The target was the HicB-like antitoxin of toxin-antitoxin system domain-containing protein from an unclassified Picosynechococcus.

Target sequence: MHWTVMVHKDEGSSFGVTVPDLPGCFSAGNSLEEALEQAKEAIELHLEAMLEDGEAIPMPRKRSEYPGDTDAIYALVEIDDRLVDGVTERINLTIPSWANSQIERYAKRTGNSKSGLMWRATLDQIQRETTPTID

Starting nanobody, numbered sequentially along the chain: QVQLQESGGGLVQPGGSLRLSCAASGSISSILFMGWYRQAPGKQRELVAAILSTGFRDYADSVKGRFTISRDNAKNTVYLQMNSLKPEDTAVYYCTARRLGTYADYWGQGTQVTVSS

Modelled complex:
Amino acid sequence: MHWTVMVHKDEGSSFGVTVPDLPGCFSAGNSLEEALEQAKEAIELHLEAMLEDGEAIPMPRKRSEYPGDTDAIYALVEIDDRLVDGVTERINLTIPSWANSQIERYAKRTGNSKSGLMWRATLDQIQRETTPTID
Amino acid sequence: QVQLQESGGGLVQPGGSLRLSCAASGSISSILFMGWYRQAPGKQRELVAAILSTGFRDYADSVKGRFTISRDNAKNTVYLQMNSLKPEDTAVYYCTARRLGTYADYWGQGTQVTVSS
Repeated sequence: MHWTVMVHKDEGSSFGVTVPDLPGCFSAGNSLEEALEQAKEAIELHLEAMLEDGEAIPMPRKRSEYPGDTDAIYALVEIDDRLVDGVTERINLTIPSWANSQIERYAKRTGNSKSGLMWRATLDQIQRETTPTID
Repeated sequence: QVQLQESGGGLVQPGGSLRLSCAASGSISSILFMGWYRQAPGKQRELVAAILSTGFRDYADSVKGRFTISRDNAKNTVYLQMNSLKPEDTAVYYCTARRLGTYADYWGQGTQVTVSS
């Protein structure tokens, strides 16, 4: 999973980082490299806090729409889904056996775990319903 | 820690203006950002605006062009100038701060902003 970050620096300041798709996720550093390392940790902690609060994780936007700001440095920060999955709960589900078989086949074909597929697909649907639709 | 005191909320007509203030006291060295969140009834708390230690200002899309965040370093106070207020801006506004190197936020008690005719 990749998150776009925006890095900025005024004269005499450290490097500051904002994450457009995660409002309130901020970091800083004394170098570009440090600021990006701090951004990775900040994103991980922000996502963990959202999960603990029961908030839906937004999908990172795939379009590079950034009105009017040409002074920022844009970077992609990779977050390993398994690091976020380290804050997990075990649940029991009852589902039709035919549906379970289809989910298992699809998960294997796509290189996903069954649980990972199920919760990510559900969160994607929630995100689509809670953001303005493009029709 | 850090103690945050908000002021400036109130009742205003649509199209009106308010200015919120948040004074920080206590162990305020190394603040990464100060900012404002709001929470309307039945909704999740959302970021409105933040000012980073670097001076960078970040705004929610819904308030860009109408709200301006600023900081007075001598008073350790941030301000939120809210212009062209809409009924949708009705919420409790919370001041928040975070120190560099932590992910634990400090929160004020909140101040009510009501926009209605």

All structures and binding effects here were computed, and none was measured.

In the first trial, introducing p.Phe33Trp and p.Leu100Gln into the binder gave a predicted improvement in binding. In CDR1, the larger tryptophan kept the contact with target Phe26. In CDR3, leucine had only grazed target Ala28, whereas glutamine hydrogen-bonded to that residue's backbone and to target Gln38. The pose shifted, and binder Arg98 gained a hydrogen bond to the backbone of target Gly24. Neither swap could take sole credit, and the pair became the incumbent, the design to beat.

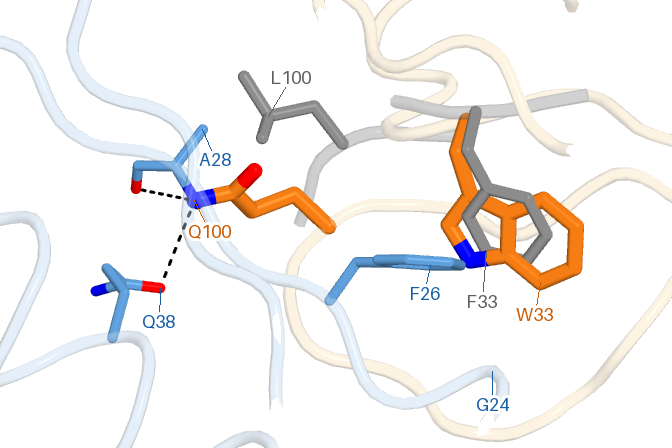
Swaps p.Phe33Trp and p.Leu100Gln, with old side chains gray, new ones orange, and target Gly24, Phe26, Ala28 and Gln38 blue. Here and below, any dashes link polar atoms that lie close in one sampled model; a bond that most other predictions lack is treated as absent in the text.

For the p.Trp33Asn and p.Thr102Val variant, predicted affinity fell sharply relative to the incumbent. Asparagine still reached target Phe26, though with far less surface to offer a ring, and valine in CDR3 lost threonine's faint touch on target Leu45. The binder moved, shedding the hydrogen bonds from its Arg98 and Gln100. Both swaps were dropped.

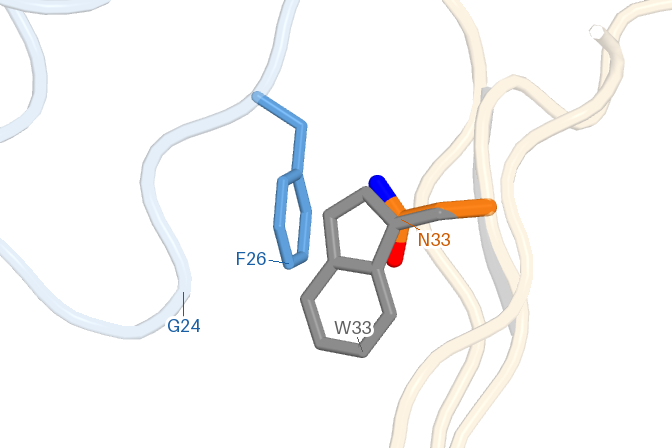
Swap p.Trp33Asn near target Gly24 and Phe26.

By the prediction, p.Gly101Tyr left the binder holding the target more tightly. This CDR3 glycine had merely brushed target Glu41 and Leu45. Tyrosine laid its ring against target Gln38 and hydrogen-bonded to Glu34, apparently making use of a helix surface that glycine had no side chain to engage. The binder's Leu32, Gln44 and Leu47 also gained contacts, although its Arg98 lost the bond to target Gly24, and its Gln100 the bond to target Gln38. This became the incumbent.

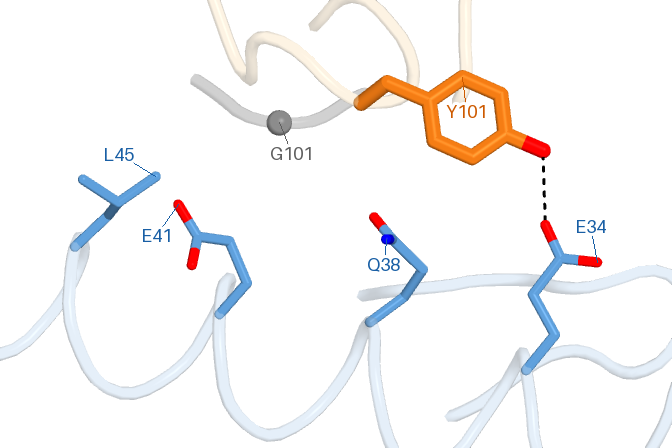
Swap p.Gly101Tyr with target Glu34, Gln38, Glu41 and Leu45.

Introducing p.Phe56Tyr, p.Asp58Glu and p.Asp105Leu brought a steep decline in predicted binding. In CDR2, Tyr56 still met target His8 and Thr18, and Glu58 still met target Phe26, while CDR3 position 105 had no lasting contact before or after. Yet the pose shifted, binder Leu47 left target Phe26, and binder Tyr103 lost a hydrogen bond to target Gln38. The incumbent stayed.

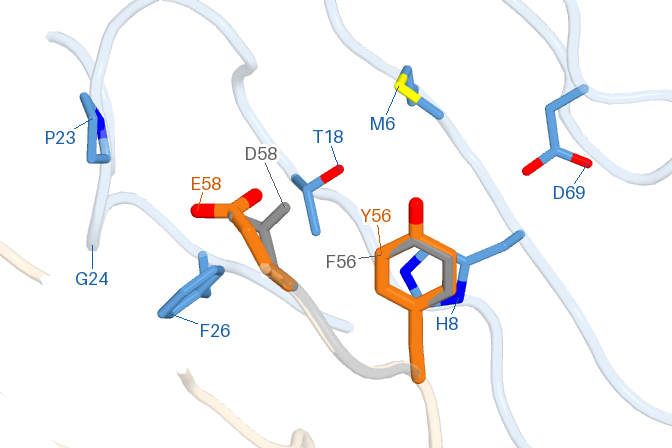
Swaps p.Phe56Tyr and p.Asp58Glu near target His8, Thr18 and Phe26, with the old binder laid onto the new pose.

With p.Phe56Tyr alone, predicted affinity stayed about level. The ring kept target His8 and Thr18 and added Met6, while binder Leu47 lost target Phe26. This patch of strand seemed to accept either aromatic residue, so the swap by itself did not explain the previous decline. It was not adopted here.

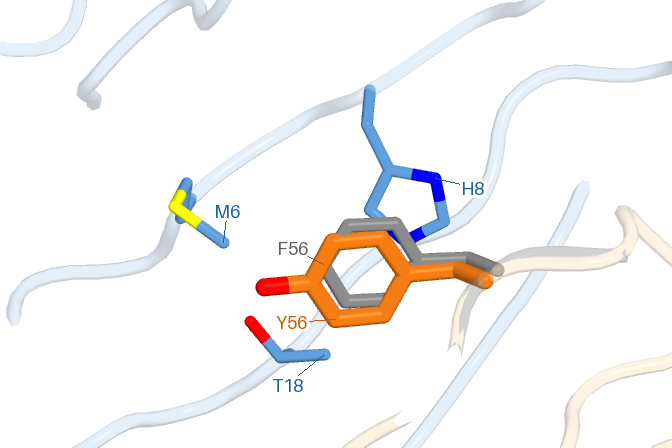
Swap p.Phe56Tyr with target Met6, His8 and Thr18.

Together, p.Asp58Tyr and p.Thr102Ser were expected to leave the binder gripping much less tightly. Tyrosine lay against target Phe26, as aspartate had, and serine only skimmed target Leu45. Binder Thr54 gained target Ser14, but the framework's Gln44 and Leu47 lost target Glu55 and Gly24, and binder Tyr103 lost its bond to the backbone of target Gln38. Neither swap was kept.

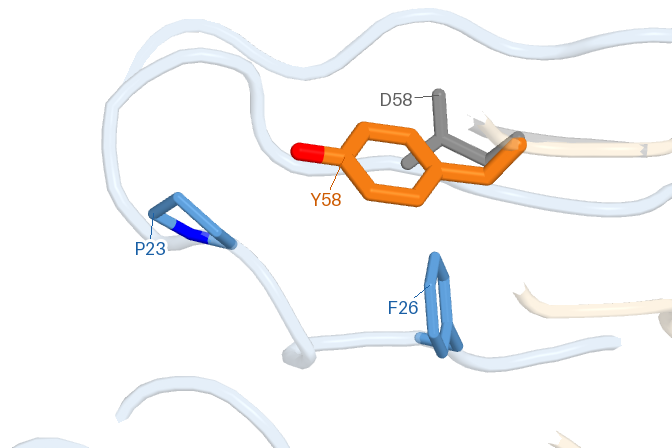
Swap p.Asp58Tyr near target Pro23 and Phe26, with the old binder laid onto the new pose.

Introducing p.Asp105Leu alone produced a decline in modelled binding. Neither side chain held the target, so direct contacts could not explain it. Still, the pose changed, and the binder's Leu32, Leu47 and Tyr103 each lost an interaction. Perhaps the aspartate helped position CDR3, and it stayed.

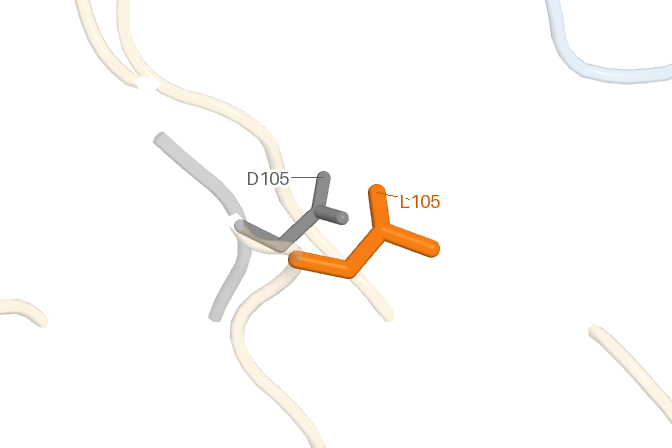
Swap p.Asp105Leu, with no target residue close enough to draw.

For the p.Asp58Tyr and p.Tyr103Phe variant, computed affinity fell a long way. Tyr58 touched target Pro23 as well as Phe26. In CDR3, Tyr103 had hydrogen-bonded to the side chain and backbone of target Gln38 while resting against Glu41, Ala42 and Leu45. Phenylalanine, lacking the hydroxyl, retained only Leu45. The pair was rejected, with the blame undivided.

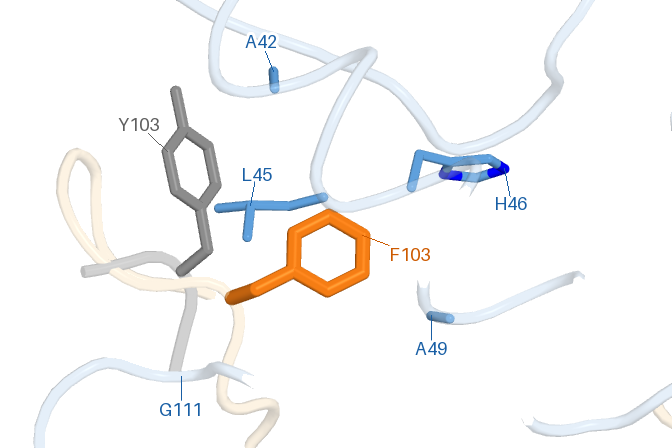
Swap p.Tyr103Phe near target Ala42, Leu45 and Ala49, with the old binder laid onto the new pose.

Probably, p.Thr54Ser left the modelled binder holding on about as tightly as before. Both small CDR2 side chains lightly touched the target from Ser13 to Gly16. A faint contact with target Ala28 vanished, and binder Leu52 picked up target Gly16. Threonine's methyl group seemed to matter little, and the incumbent stood.

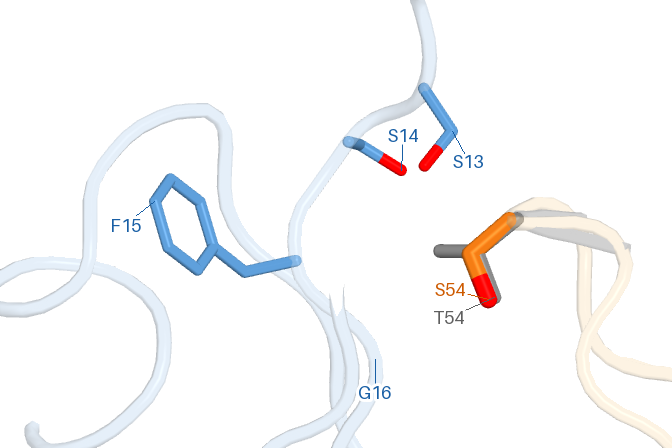
Swap p.Thr54Ser beside target Ser13 to Gly16, with the old binder laid onto the new pose.

Introducing p.Tyr103Gln lowered predicted binding. Although glutamine can form hydrogen bonds, it made none to target Gln38 and kept only Leu45. Binder Leu47 also lost target Gly24 and Phe26. Taken with the phenylalanine contacts, this suggested that the helix suited a ring and a hydroxyl together. Tyrosine remained.

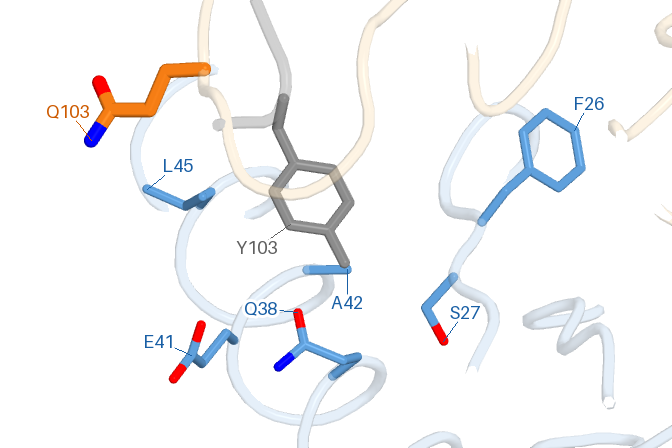
Swap p.Tyr103Gln with target Gln38, Glu41, Ala42 and Leu45.

For p.Asp58Tyr on its own, predicted affinity dropped steeply. The contact with target Phe26 survived, but the binder's Leu32, Gln44 and Leu47 lost target Ala28, Glu55 and Gly24, respectively. A bulky ring here may have disturbed the surrounding fit. This discarded swap could have accounted for the decline in both earlier pairs containing it.

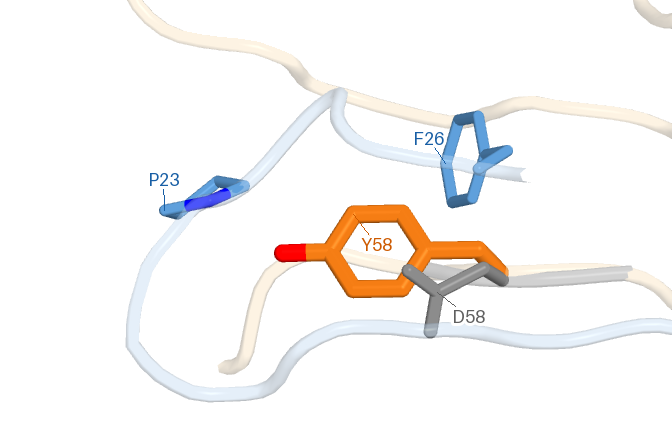
Swap p.Asp58Tyr near target Pro23 and Phe26, with the old binder laid onto the new pose.

The combination of p.Gln100Leu and p.Asp105Leu left the binder much less tightly bound in the prediction. The hydrogen bond from position 100 to the backbone of target Ala28 disappeared, and neither leucine found a stable partner. The binder's Leu47 and Tyr103 lost interactions too. Since p.Asp105Leu had hurt by itself, the loss could not be pinned on position 100. The incumbent held.

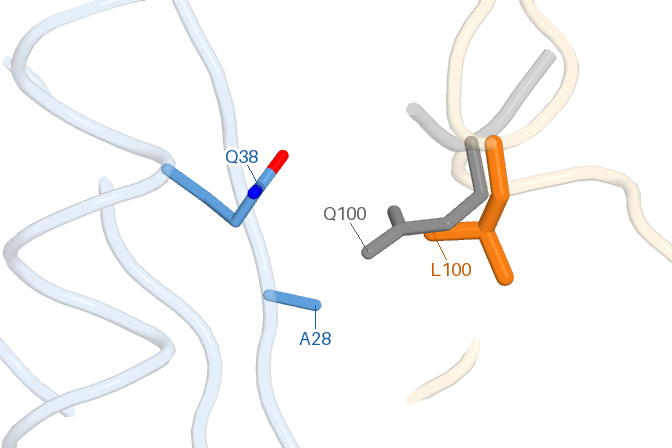
Swap p.Gln100Leu with target Ala28 and Gln38.

Introducing p.Thr54Leu, p.Phe56Ile and p.Tyr101Leu caused a large decline in predicted binding. The swaps enlarged a small residue and removed the rings that had met target His8, Thr18 and Gln38, along with the hydroxyl bonded to target Glu34. The variant could not be placed reliably on the target, so its contacts were unknown, and it was set aside.

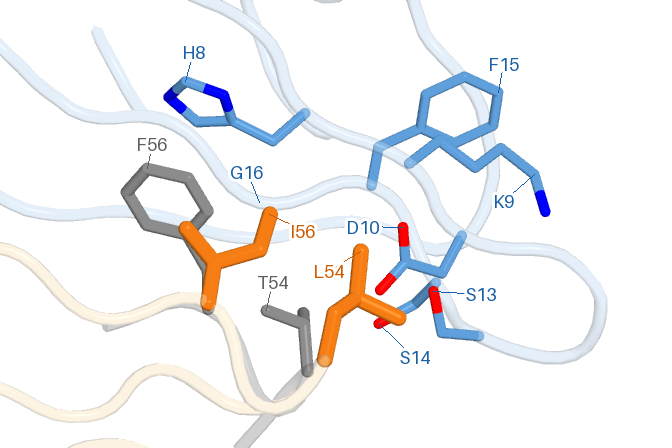
Swaps p.Thr54Leu and p.Phe56Ile near target His8 and Ser13 to Gly16, with the variant laid onto the earlier design's pose.

For the p.Phe56Tyr, p.Asp58Glu and p.Gln100Leu variant, expected affinity fell far below the incumbent's. The original residues had engaged target His8, Thr18, Phe26 and Ala28, but no trustworthy arrangement emerged for their replacements. Glutamate at 58, longer than aspartate despite the same charge, had now appeared in two poor variants, though never alone. Nothing was carried forward.

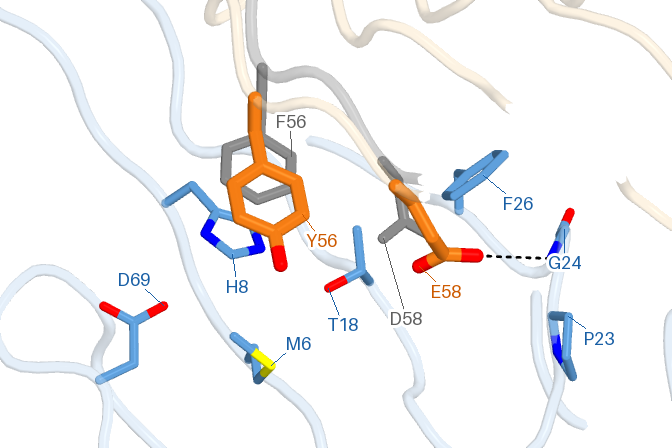
Swaps p.Phe56Tyr and p.Asp58Glu near target Met6, His8, Thr18 and Phe26.

By computation, p.Phe56Gln, p.Asp58Lys and p.Tyr101Ala left the binder attached far more weakly. They removed the rings facing target His8 and Gln38 and reversed the charge beside target Phe26. The binding geometry was again too uncertain to interpret, and the incumbent remained.

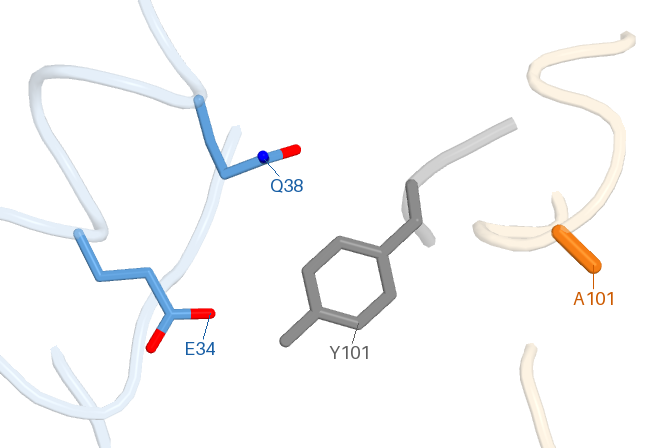
Swap p.Tyr101Ala near target Glu34 and Gln38, with the variant laid onto the earlier design's pose.

Introducing p.Thr102Val and p.Tyr103Phe gave a severe decline in modelled binding. Position 102 had no persistent contact either way. Phe103 again lost the bonds to target Gln38, touching Leu45 and Asn112 in an altered pose, and the binder's Leu32 and Leu47 came off target Phe26. This fitted a role for the hydroxyl without isolating it. Both swaps were dropped.

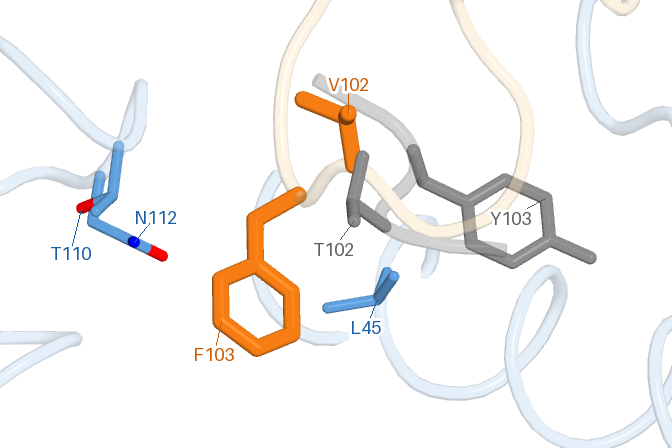
Swaps p.Tyr103Phe and p.Thr102Val near target Leu45, Thr110 and Asn112, with the old binder laid onto the new pose.

For the p.Phe56Tyr, p.Arg98Gln and p.Gln100Leu variant, predicted affinity rose. Tyr56 again added target Met6 to His8 and Thr18. In CDR3, Gln98 grazed target Gly24 just as arginine had, but without the positive charge. Leu100, a return to the starting residue, traded the backbone hydrogen bond for packing against target Ser27 and Ala28. Leucine's value there evidently depended on its company, and no single swap could be credited. All three entered the incumbent.

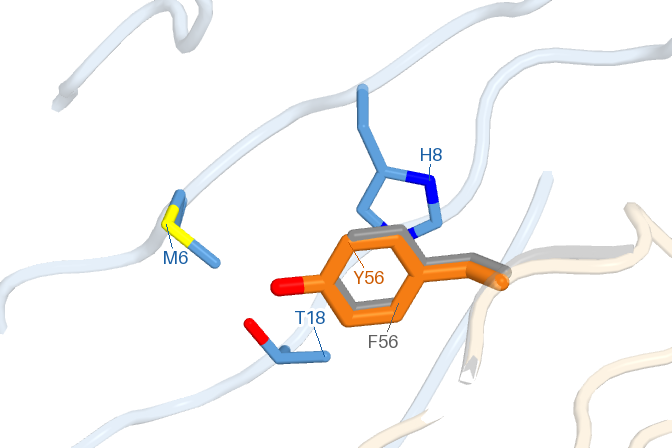
Swap p.Phe56Tyr with target Met6, His8 and Thr18.

That design was the best overall, with a confidently modelled interface and far better predicted binding than the start. Its net swaps were p.Phe33Trp, p.Phe56Tyr, p.Arg98Gln and p.Gly101Tyr.

Final sequence: QVQLQESGGGLVQPGGSLRLSCAASGSISSILWMGWYRQAPGKQRELVAAILSTGYRDYADSVKGRFTISRDNAKNTVYLQMNSLKPEDTAVYYCTAQRLYTYADYWGQGTQVTVSS

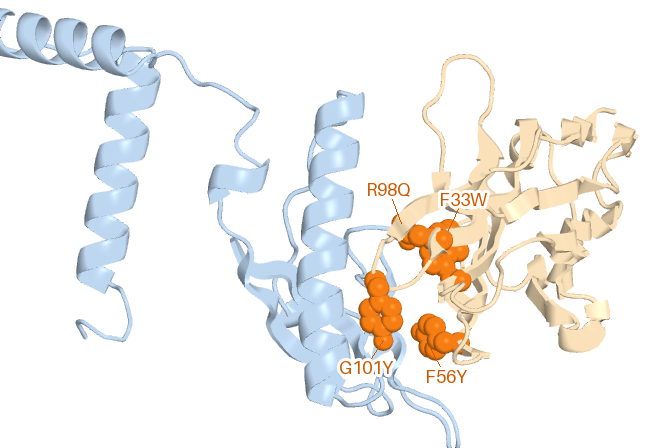
The final complex, with the target pale blue, the binder pale orange, and side chains differing from the start as orange spheres.

So what did this target want? The predictions favored a largely hydrophobic surround for target Phe26, supplied by the binder's Leu32, Trp33, Leu47, Ala50 and Leu52, with the short Asp58 alongside. Against target His8 and Thr18, they favored an aromatic residue at binder position 56, either phenylalanine or tyrosine. Along the target helix from Glu34 to Leu45, they favored tyrosines at binder positions 101 and 103, combining ring packing with hydrogen bonds to target Glu34 and Gln38. Binder position 100 could meet target Ala28 with glutamine or leucine, depending on the other swaps, and position 54 accepted threonine or serine.

They disfavored tyrosine at binder position 58, glutamine at 103, and leucine in place of Asp105, even though that aspartate made no lasting contact. Other replacements of Asp58 or Tyr103, and removal of the ring at 33, 56 or 101, also fared badly, but only in combinations, so those remained weaker warnings.